# Antibody Fv variants against a Pseudomonas Thiaminase-2/PQQC domain-containing protein

The target is a Thiaminase-2/PQQC domain-containing protein from Pseudomonas.

Target sequence: MPSKAFIKGFRHELANRAFAFLAVGRMAERLDGDARGLFWKTYLDLEVFNGPRYEAAARRWGLGVTPGIASRLKAWAVSSVPKACHGLLLKVVYRETLKYLEWLKDLRRQGPADARAFLDYMVHQEEVQIEMMRIALSGRYSEITGSADDFFLKYNGRVLLFNDGEPCTFD

Starting Fv, numbered sequentially along each chain: VH: EVQLVESGAEVKKPGSSVKVSCKASGYSLRSTVHHWVRQAPGQGLEWMGGIVVREDKTYYAQKFQGRVTITADESTSTAYMELSSLRSEDTAVYYCAREFYRYTRQQVVWGQGTTVTVSS VL: QSALTQPASVSGSLGQSVTISCTGTSSDVGRGYRVSWYQQHPGKAPNLMIYESTRASGVSNRFSGSKSGNTASLTISGLQAEDEADYYCSSYTSLNHLVFGGGTKLTVL

This is the structural model for those sequences.
């Protein structure tokens, strides 16, 4: 049974996934046909891939995945930044994501042992985001799509990532 | 556009082997899983096996273990399935299917099917 | 052997809804592995309709998938004549294999 501290932290992570899905979706739409849009489109693919896996974890711990009004407003505000400011937005998002990764690693340490596979997934998907941002900041947008393929392959077919008799999954 | 084109129909005798090819266009094999699925006349779909191309790992359904060999050639973007010791009940349409992990695109694309007829 | 069980046939009238079930085991559907749904018209290759809980690109919102326990379901609302086809579910298993259901013939009346 997870601690109250872990559940509070994971509820925040769920809110962040809901925020990201909305913000990234709108950015991908706004930059459709733009080379910079390859970043947001791939990021949207990642958040769509995250959906069933985070829903499974949330259901296990009795938490909802529906975005709250605060998450919706934050997503709208962030995804309304003018296209001319895209480079600055990406730099800010990158720096904030680096900080968030360290927070997520701490959340993983607080998590229940039977959820280790999911918690490793939770950290890995954030690391994929960081790598995509690094590639985008270097201007190499065409390389972004492939940068997530190893992650997608690693977790393909696995929606429930809990200790339930799958001993070789993470060898 | 992503396409999978399979090799042509074959007529085989019992005890022989068949090798079906599946040529991919519009994408690299490297970040995909290629499945082989067959369908006997009037019957359902039956998974035979697949290959995770990047890791060169194959998986075979227990029913076909020992008779089926699945390979891929990245230089020609072609996957292969070879079924040995053919019997009349192996008469079927053989499909290749490519699995992609992106929800905003076609995640599974099928070839047109290869008819293999096993008769004496 | 983890065969997925589907009804052999279902039928519905134009404009109505039908649900096709796909019952597996605790080793596949019930373990939380990905379930997919395919539509196959006569003489044609199957087409992906549902990938887990998400509609494939270009698939009408009349199609939806759900899963509870060992059972996955495909629901088709607002039935149209072109929906008449065979429908197959598939699931991953703990051995990184796929298994298919036996198929369901949908007849539109």
């Amino acid at each position: 049974m997870p601690s109250k501290a872990f559940i509070k932290g994971f509820r925040h992570e769920l809110a962040n996934r809901a925020f990201a899905f909305l913000a990234v979706g709108r950015m991908a739409e706004r930059l459709d046909g733009d080379a910079r849009g390859l970043f947001w489109k791939t990021y949207l693919d990642l958040e769509v891939f995250n959906g069933p896996r985070y829903e499974a974890a949330a259901r296990r711990w009795g938490l909802g995945v529906t975005p709250g009004i605060a998450s919706r407003l934050k997503a709208w505000a962030v995804s309304s930044v003018p296209k001319a400011c895209h480079g600055l937005l990406l730099k800010v998002v990158y720096r904030e994501t680096l900080k968030y990764l360290e927070w997520l690693k701490d959340l993983r340490r607080q998590g229940p042992a039977d959820a280790r596979a999911f918690l490793d997934y939770m950290v890995h998907q954030e690391e994929v985001q960081i790598e995509m941002m690094r590639i985008a900041l270097s201007g190499r947008y065409s390389e972004i799509t492939g940068s997530a393929d190893d992650f997608f392959l690693k977790y393909n077919g696995r929606v429930l990532l809990f200790n339930d008799g799958e001993p070789c999954t993470f060898d | 556009e992503v396409q999978l084109v399979e090799s042509g129909a074959e007529v085989k005798k019992p005890g022989s082997s068949v090798k079906v090819s599946c040529k991919a266009s519009g994408y690299s094999l490297r970040s995909t899983v290629h499945h082989w699925v067959r369908q006997a006349p009037g019957q359902g779909l039956e998974w035979m096996g697949g290959i995770v191309v990047r890791e060169d790992k194959t998986y075979y359904a227990q029913k076909f273990q020992g008779r089926v060999t699945i390979t891929a050639d990245e230089s020609t973007s072609t996957a292969y399935m070879e079924l040995s010791s053919l019997r009349s009940e192996d008469t079927a349409v053989y499909y290749c299917a490519r699995e992609f992990y992106r929800y905003t695109r076609q995640q599974v694309v099928w070839g047109q099917g290869t008819t293999v007829t096993v008769s004496s | 052997q983890s065969a997925l069980t589907q009804p052999a046939s279902v039928s519905g009238s134009l404009g109505q809804s039908v649900t096709i079930s796909c019952t597996g085991t605790s080793s596949d559907v019930g373990r939380g592995y990905r379930v997919s749904w395919y539509q196959q018209h006569p003489g044609k290759a199957p087409n992906l309709m549902i990938y887990e809980s998400t509609r494939a690109s270009g698939v009408s919102n009349r199609f939806s998938g759900s899963k509870s326990g060992n059972t996955a379901s495909l629901t088709i609302s607002g039935l149209q004549a072109e929906d008449e086809a065979d429908y197959y579910c598939s699931s991953y298993t703990s051995l990184n294999h796929l298994v298919f259901g036996g198929g369901t013939k949908l007849t539109v009346l």

All structures and effects on binding described here are computer predictions rather than measurements.

## Mutant 1

Problem: What does VH Y103V + VL Y92T, in CDR-H3 and CDR-L3, do to the starting design?

Solution: Predicted affinity falls, so the start remains the incumbent. VH Tyr103 rests against target Val48, while VL Tyr92 hydrogen-bonds to target Asn156 and touches Gly157. The shorter replacements may not reach these partners, but the mutant cannot be placed reliably.

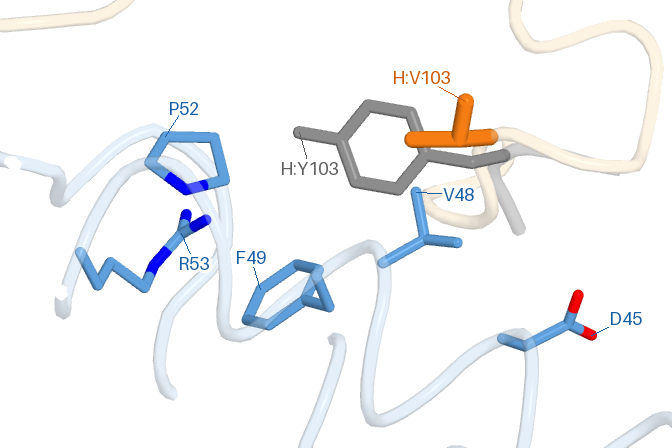
VH Y103V near target Asp45, Val48 and Phe49, with the old side chain gray, the new one orange and target residues blue. The close-ups each come from a single predicted structure, whose polar contacts are dashed; a bond that most other predictions lack is treated as absent in the text.

## Mutant 2

Problem: How does VH H34N + VL R31G, in the first CDR of each chain, fare?

Solution: It is predicted to bind better and becomes the incumbent. VL Arg31 lies against target Asp164, whereas the glycine only grazes target Leu160. Neither histidine nor asparagine at VH 34 steadily touches the target. These contacts do not explain the gain.

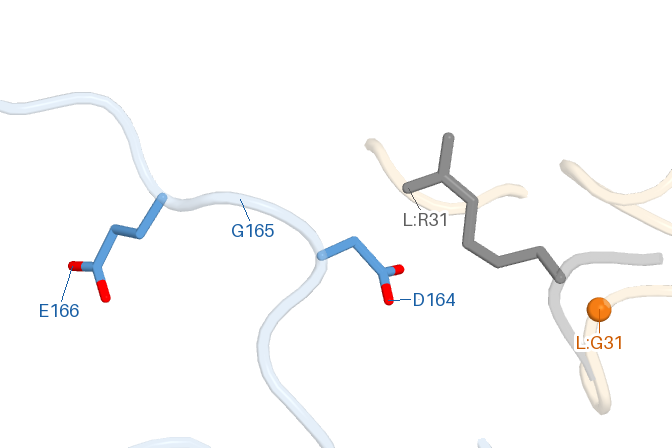
VL R31G beside target Asp164, Gly165 and Glu166.

## Mutant 3

Problem: What follows from VH Y103H + VL G32L, in CDR-H3 and CDR-L1?

Solution: Predicted affinity decreases sharply. In the incumbent, VH Tyr103 now meets target Thr145 and hydrogen-bonds through its backbone to target Asp149. VL Gly32 forms backbone-to-backbone hydrogen bonds with target Val159 and Leu160. Leucine could crowd that close pairing, though the mutant's pose is uncertain and the histidine may contribute.

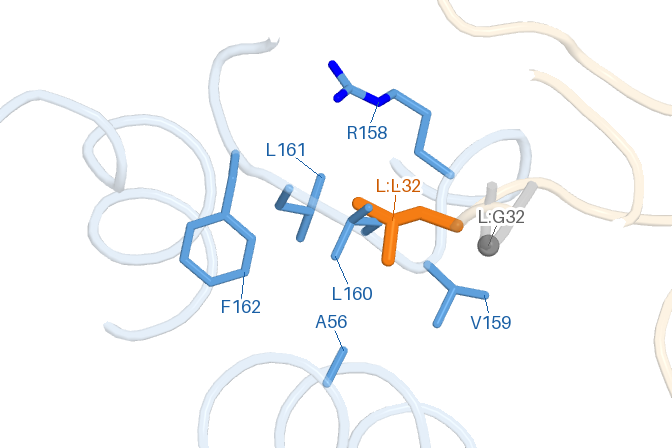
VL G32L with target Arg158, Val159 and Leu160.

## Mutant 4

Problem: What is the effect of VH Y103F + VL Y92E?

Solution: The predicted effect is strongly negative, and no dependable pose emerges. Phenylalanine keeps the ring that meets target Thr145, losing only a hydroxyl. Glutamate replaces the ring lying on target Gly157 with a charge that may be costly to bury. That is the larger chemical change, but neither edit is tested alone.

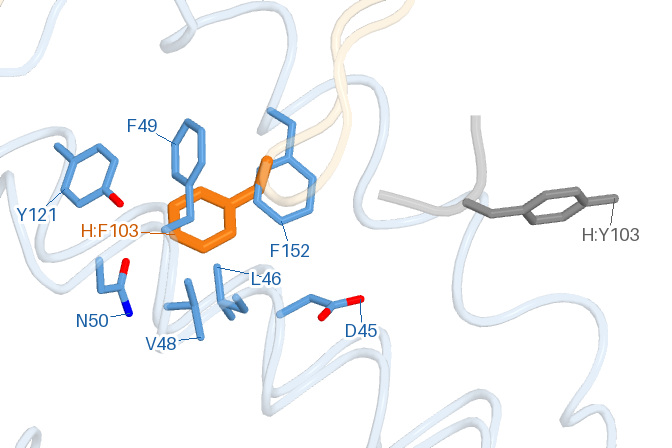
VH Y103F among target Asp45, Val48, Phe49 and Phe152.

## Mutant 5

Problem: How does the incumbent respond to VH S31W + VH R102E, in CDR-H1 and CDR-H3?

Solution: The pair is predicted to diminish binding greatly. In the incumbent, VH Ser31 hydrogen-bonds to target Asp150 and VH Arg102 brushes target Asp149. The new contacts are unresolved, but tryptophan may be too bulky here, and these aspartates could repel glutamate.

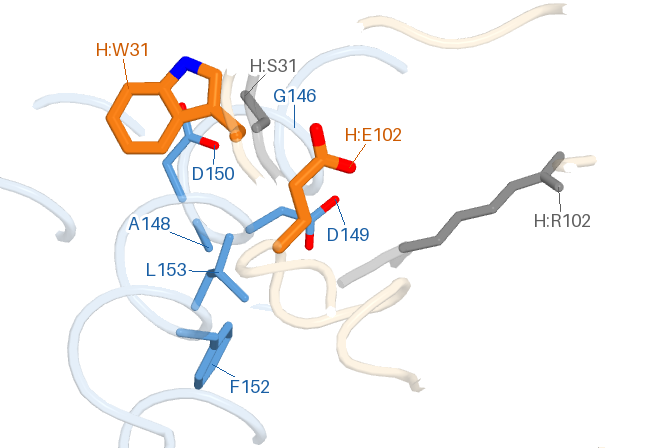
VH S31W + VH R102E around target Asp149, Asp150 and Phe152.

## Mutant 6

Problem: What happens with the adjacent CDR-H3 edits VH R102Y + VH Y103G?

Solution: Predicted affinity falls steeply, leaving no trustworthy pose. The edits remove a positive charge near target Asp149 and the ring against target Thr145. Glycine may also loosen the loop, and a tyrosine one position earlier apparently does not compensate.

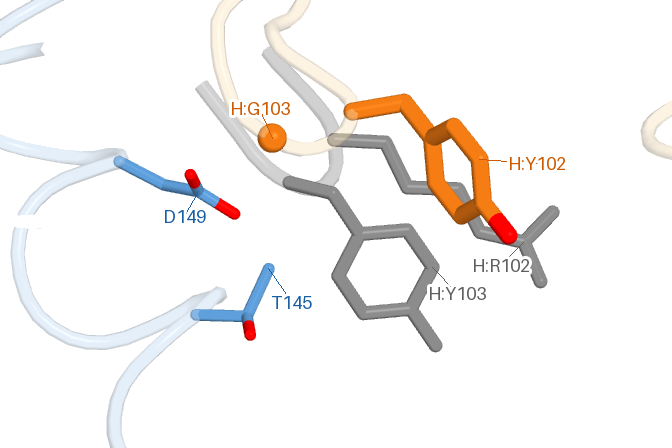
VH R102Y + VH Y103G next to target Thr145 and Asp149.

## Mutant 7

Problem: Where does VH R102V + VL L95A, in CDR-H3 and CDR-L3, lead?

Solution: Predicted affinity rises, and both edits are carried forward. VH Arg102 only skims target Asp149, whereas valine settles against target Phe152, a plausible nonpolar match. VL 95 has no lasting contact before or after, though an indirect effect is possible.

Elsewhere, VL Glu52 gains contact with target Pro52, VH Tyr101 leaves target Asp149, and VL Arg34 approaches the like-charged target Arg53.

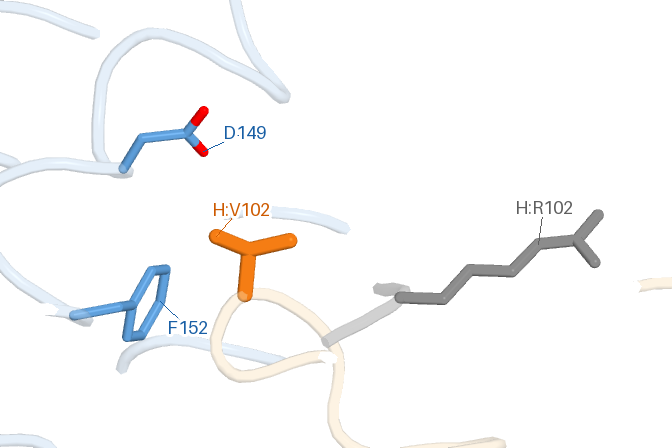
VH R102V with target Asp149 and Phe152.

## Mutant 8

Problem: What comes of VL G31D + VL R34K, both in CDR-L1?

Solution: This mutant is predicted to bind far worse. VL Asp31 grazes target Leu160 just as glycine does. VL Lys34 keeps arginine's hydrogen bond to target Asn156 and its backbone pairing and packing with target Gly157, and it no longer sits near target Arg53. Nothing in these contacts accounts for the loss.

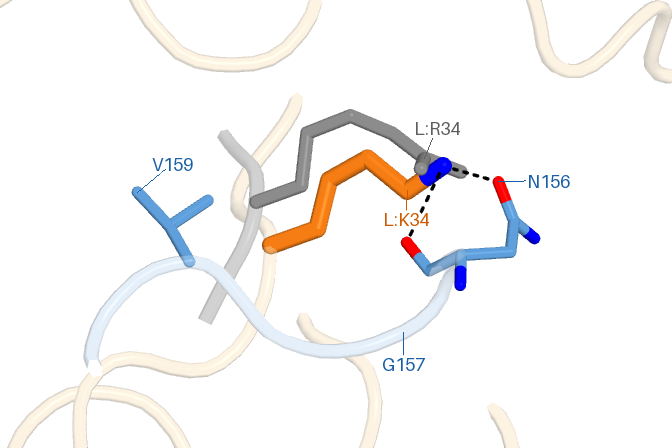
VL R34K beside target Asn156, Gly157 and Val159.

## Mutant 9

Problem: How does VH R54S + VH Y103R, in CDR-H2 and CDR-H3, compare with the incumbent?

Solution: Predicted affinity decreases. VH Arg54 forms salt bridges with target Asp149 and Asp150 and leans on Leu153, while serine scarcely reaches Asp149. VH 103 trades faint contact with target Asp45 and Thr145 for faint contact with Val48.

The pose shifts, bringing VH Arg30 onto target Thr145, VH Val102 onto target Asp45, and VH Glu55 near target Asp150. The lost salt bridges and this meeting of negative charges probably outweigh the new packing.

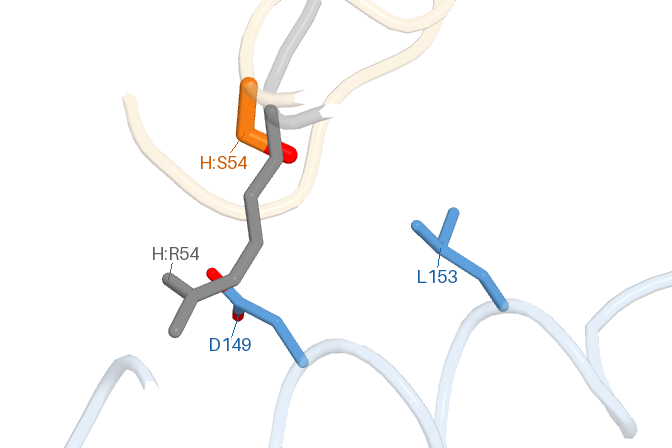
VH R54S near target Asp149 and Leu153.

## Mutant 10

Problem: What does VH R105I + VL R34H, in CDR-H3 and CDR-L1, change?

Solution: Predicted affinity falls markedly. VH Arg105 sits near target Lys41 and VL Arg34 near target Arg53, so replacing them could ease repulsion. However, VL Arg34 also holds target Asn156 and Gly157, where histidine may fit poorly. Without a reliable pose, the cause stays open.

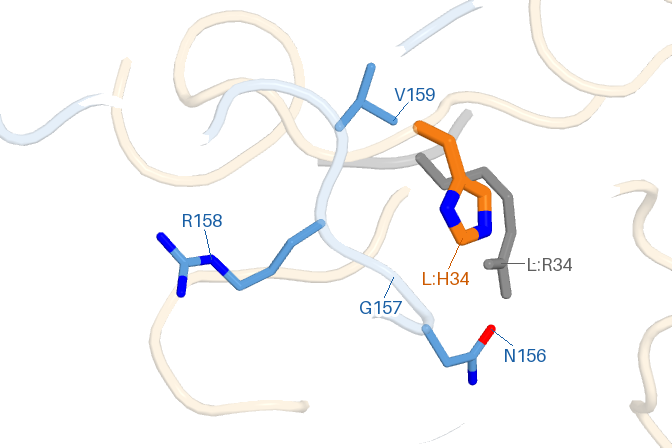
VL R34H along target Asn156, Gly157, Arg158 and Val159.

## Mutant 11

Problem: How does CDR-L2 take VL E52R + VL S53T?

Solution: The predicted effect is heavily negative, and the binding geometry is uncertain. VL Glu52 lies against target Pro52 and Val159, with VL Ser53 just touching that proline. Reversing the charge in the neighborhood of target Arg53 could cause repulsion, although the threonine's share is unknown.

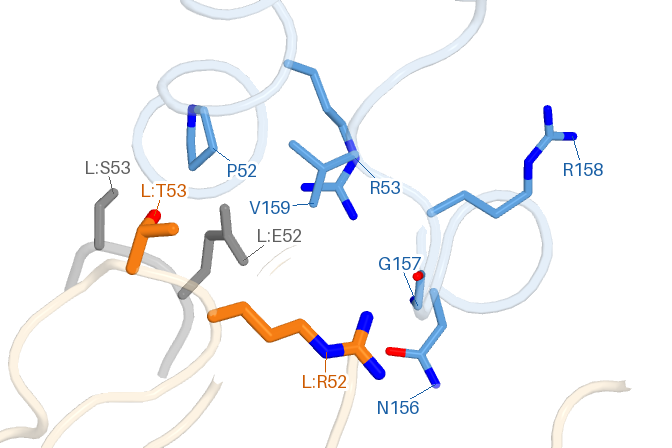
VL E52R + VL S53T facing target Pro52, Arg53 and Val159.

## Mutant 12

Problem: What results from VL G32Y + VL Y33A in CDR-L1?

Solution: The mutant is predicted to bind much worse and has no well-defined placement. Tyrosine at VL 32 may obstruct the backbone pairing with target Val159 and Leu160, as suggested for leucine. Alanine also removes the VL Tyr33 ring that lies along target Arg158.

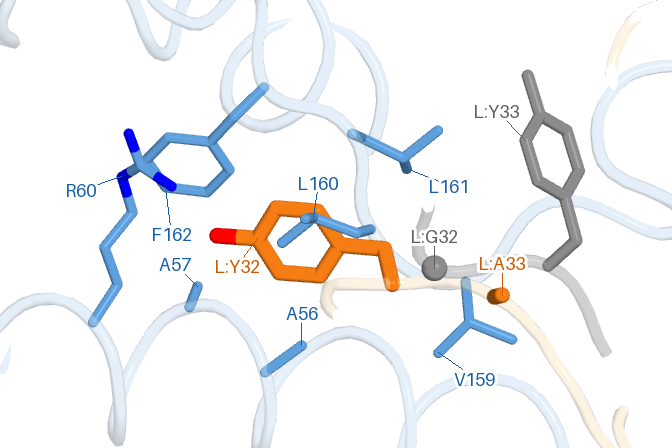
VL G32Y + VL Y33A near target Ala56, Val159 and Leu160.

## Mutant 13

Problem: Which way does VH R54K + VL G31H move the prediction?

Solution: Predicted affinity decreases greatly. Lysine keeps the charge but lacks arginine's forked tip, which may help span target Asp149 and Asp150. Histidine adds bulk beside target Leu160. Either could matter, and the modelled complex is too uncertain to say more.

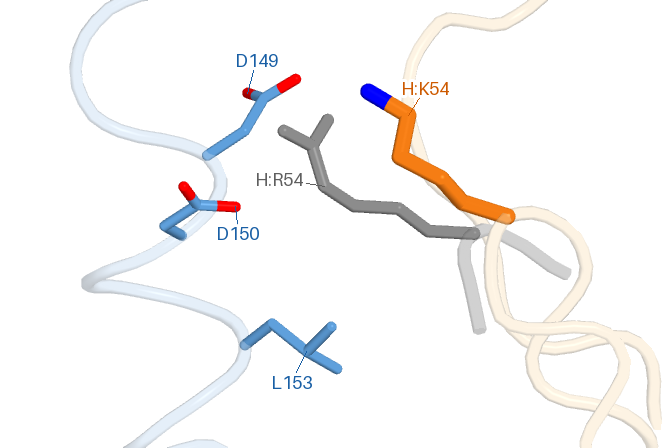
VH R54K with target Asp149, Asp150 and Leu153.

## Mutant 14

Problem: How does VH V102F + VL Y33S perform?

Solution: These edits are predicted to diminish binding severely. Phenylalanine may overfill the space valine occupies against target Phe152, while serine cannot offer target Arg158 an aromatic face. No convincing pose is available to check either idea.

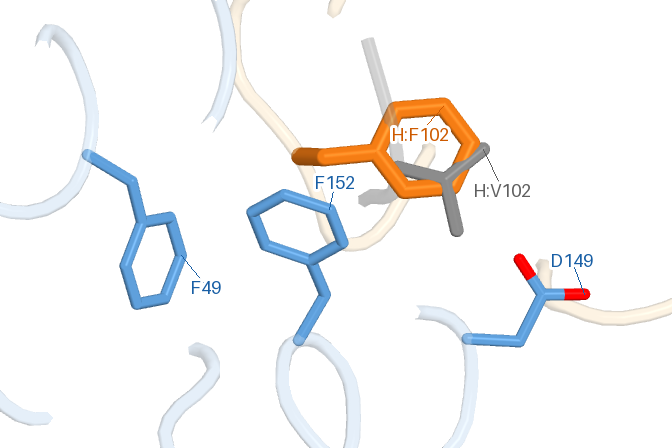
VH V102F among target Phe49, Asp149 and Phe152.

## Mutant 15

Problem: What does VH V102R + VH T104Y do in CDR-H3?

Solution: Predicted affinity increases greatly, making this the incumbent. The restored VH Arg102 gives up valine's contact with target Phe152 for a salt bridge to target Asp149. VH Thr104 hydrogen-bonds to target Asp45 and touches both it and Val48. Tyrosine extends that packing to target Leu44 and bonds to Asp45 through its backbone.

As the pose shifts, VH Tyr101 meets target Asp45, VH Gln106 hydrogen-bonds to target Asn156, and VL Arg34 bonds to that asparagine's backbone while leaving target Arg53. VL Glu52 loses target Pro52. Broader coverage of the helix and better charge pairing plausibly both help, but neither edit is isolated.

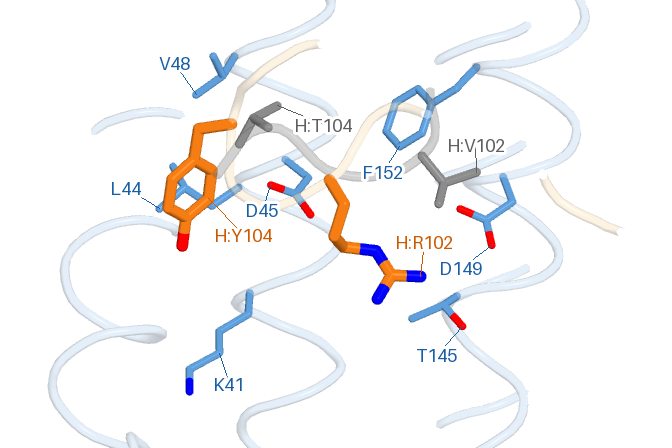
VH V102R + VH T104Y with target Leu44, Asp45, Val48 and Asp149.

## What this target wants

The best design overall is mutant 15, which carries VH H34N + VH T104Y + VL R31G + VL L95A and is predicted to bind far better than the start.

Final sequence: VH: EVQLVESGAEVKKPGSSVKVSCKASGYSLRSTVNHWVRQAPGQGLEWMGGIVVREDKTYYAQKFQGRVTITADESTSTAYMELSSLRSEDTAVYYCAREFYRYYRQQVVWGQGTTVTVSS VL: QSALTQPASVSGSLGQSVTISCTGTSSDVGGGYRVSWYQQHPGKAPNLMIYESTRASGVSNRFSGSKSGNTASLTISGLQAEDEADYYCSSYTSANHLVFGGGTKLTVL

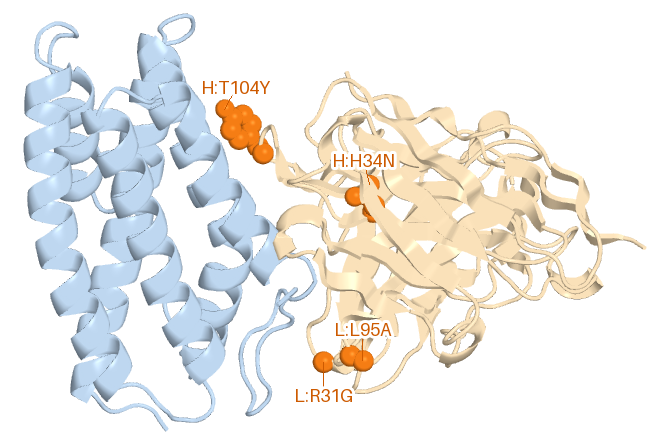
The final complex, with the target pale blue, the binder pale orange and side chains that differ from the start as orange spheres.

The final interface is confidently modelled, although paired edits make single-position preferences tentative. On the target's helices, the predictions favor aromatic packing, with VH Tyr104 on target Leu44, Asp45 and Val48, and VH Tyr101 on target Asp45, Phe49 and Phe152. Opposite the acidic target Asp149 and Asp150, they favor VH Arg54, VH Arg102 and a small hydrogen-bonding residue, VH Ser31. Valine is also accommodated at VH 102 alongside VH Thr104.

Along the target's loop, they favor polar partners for Asn156: VH Glu99, VH Gln106, VL Arg34 and VL Tyr92. VL Gly32 and VL Arg34 pair with the loop's backbone, VL Tyr33 covers target Arg158, and VL Glu52 meets target Val159. VH Tyr59 and VL Asn96 add packing on target Phe170.

The predictions argue against bulk at VL 31 and 32, acidic side chains facing the target's Asp149 and Asp150, and a positive charge at VL 52. They also favor keeping the tyrosines at VH 103, VL 33 and VL 92, and give no support for treating lysine as interchangeable with VH Arg54 or VL Arg34.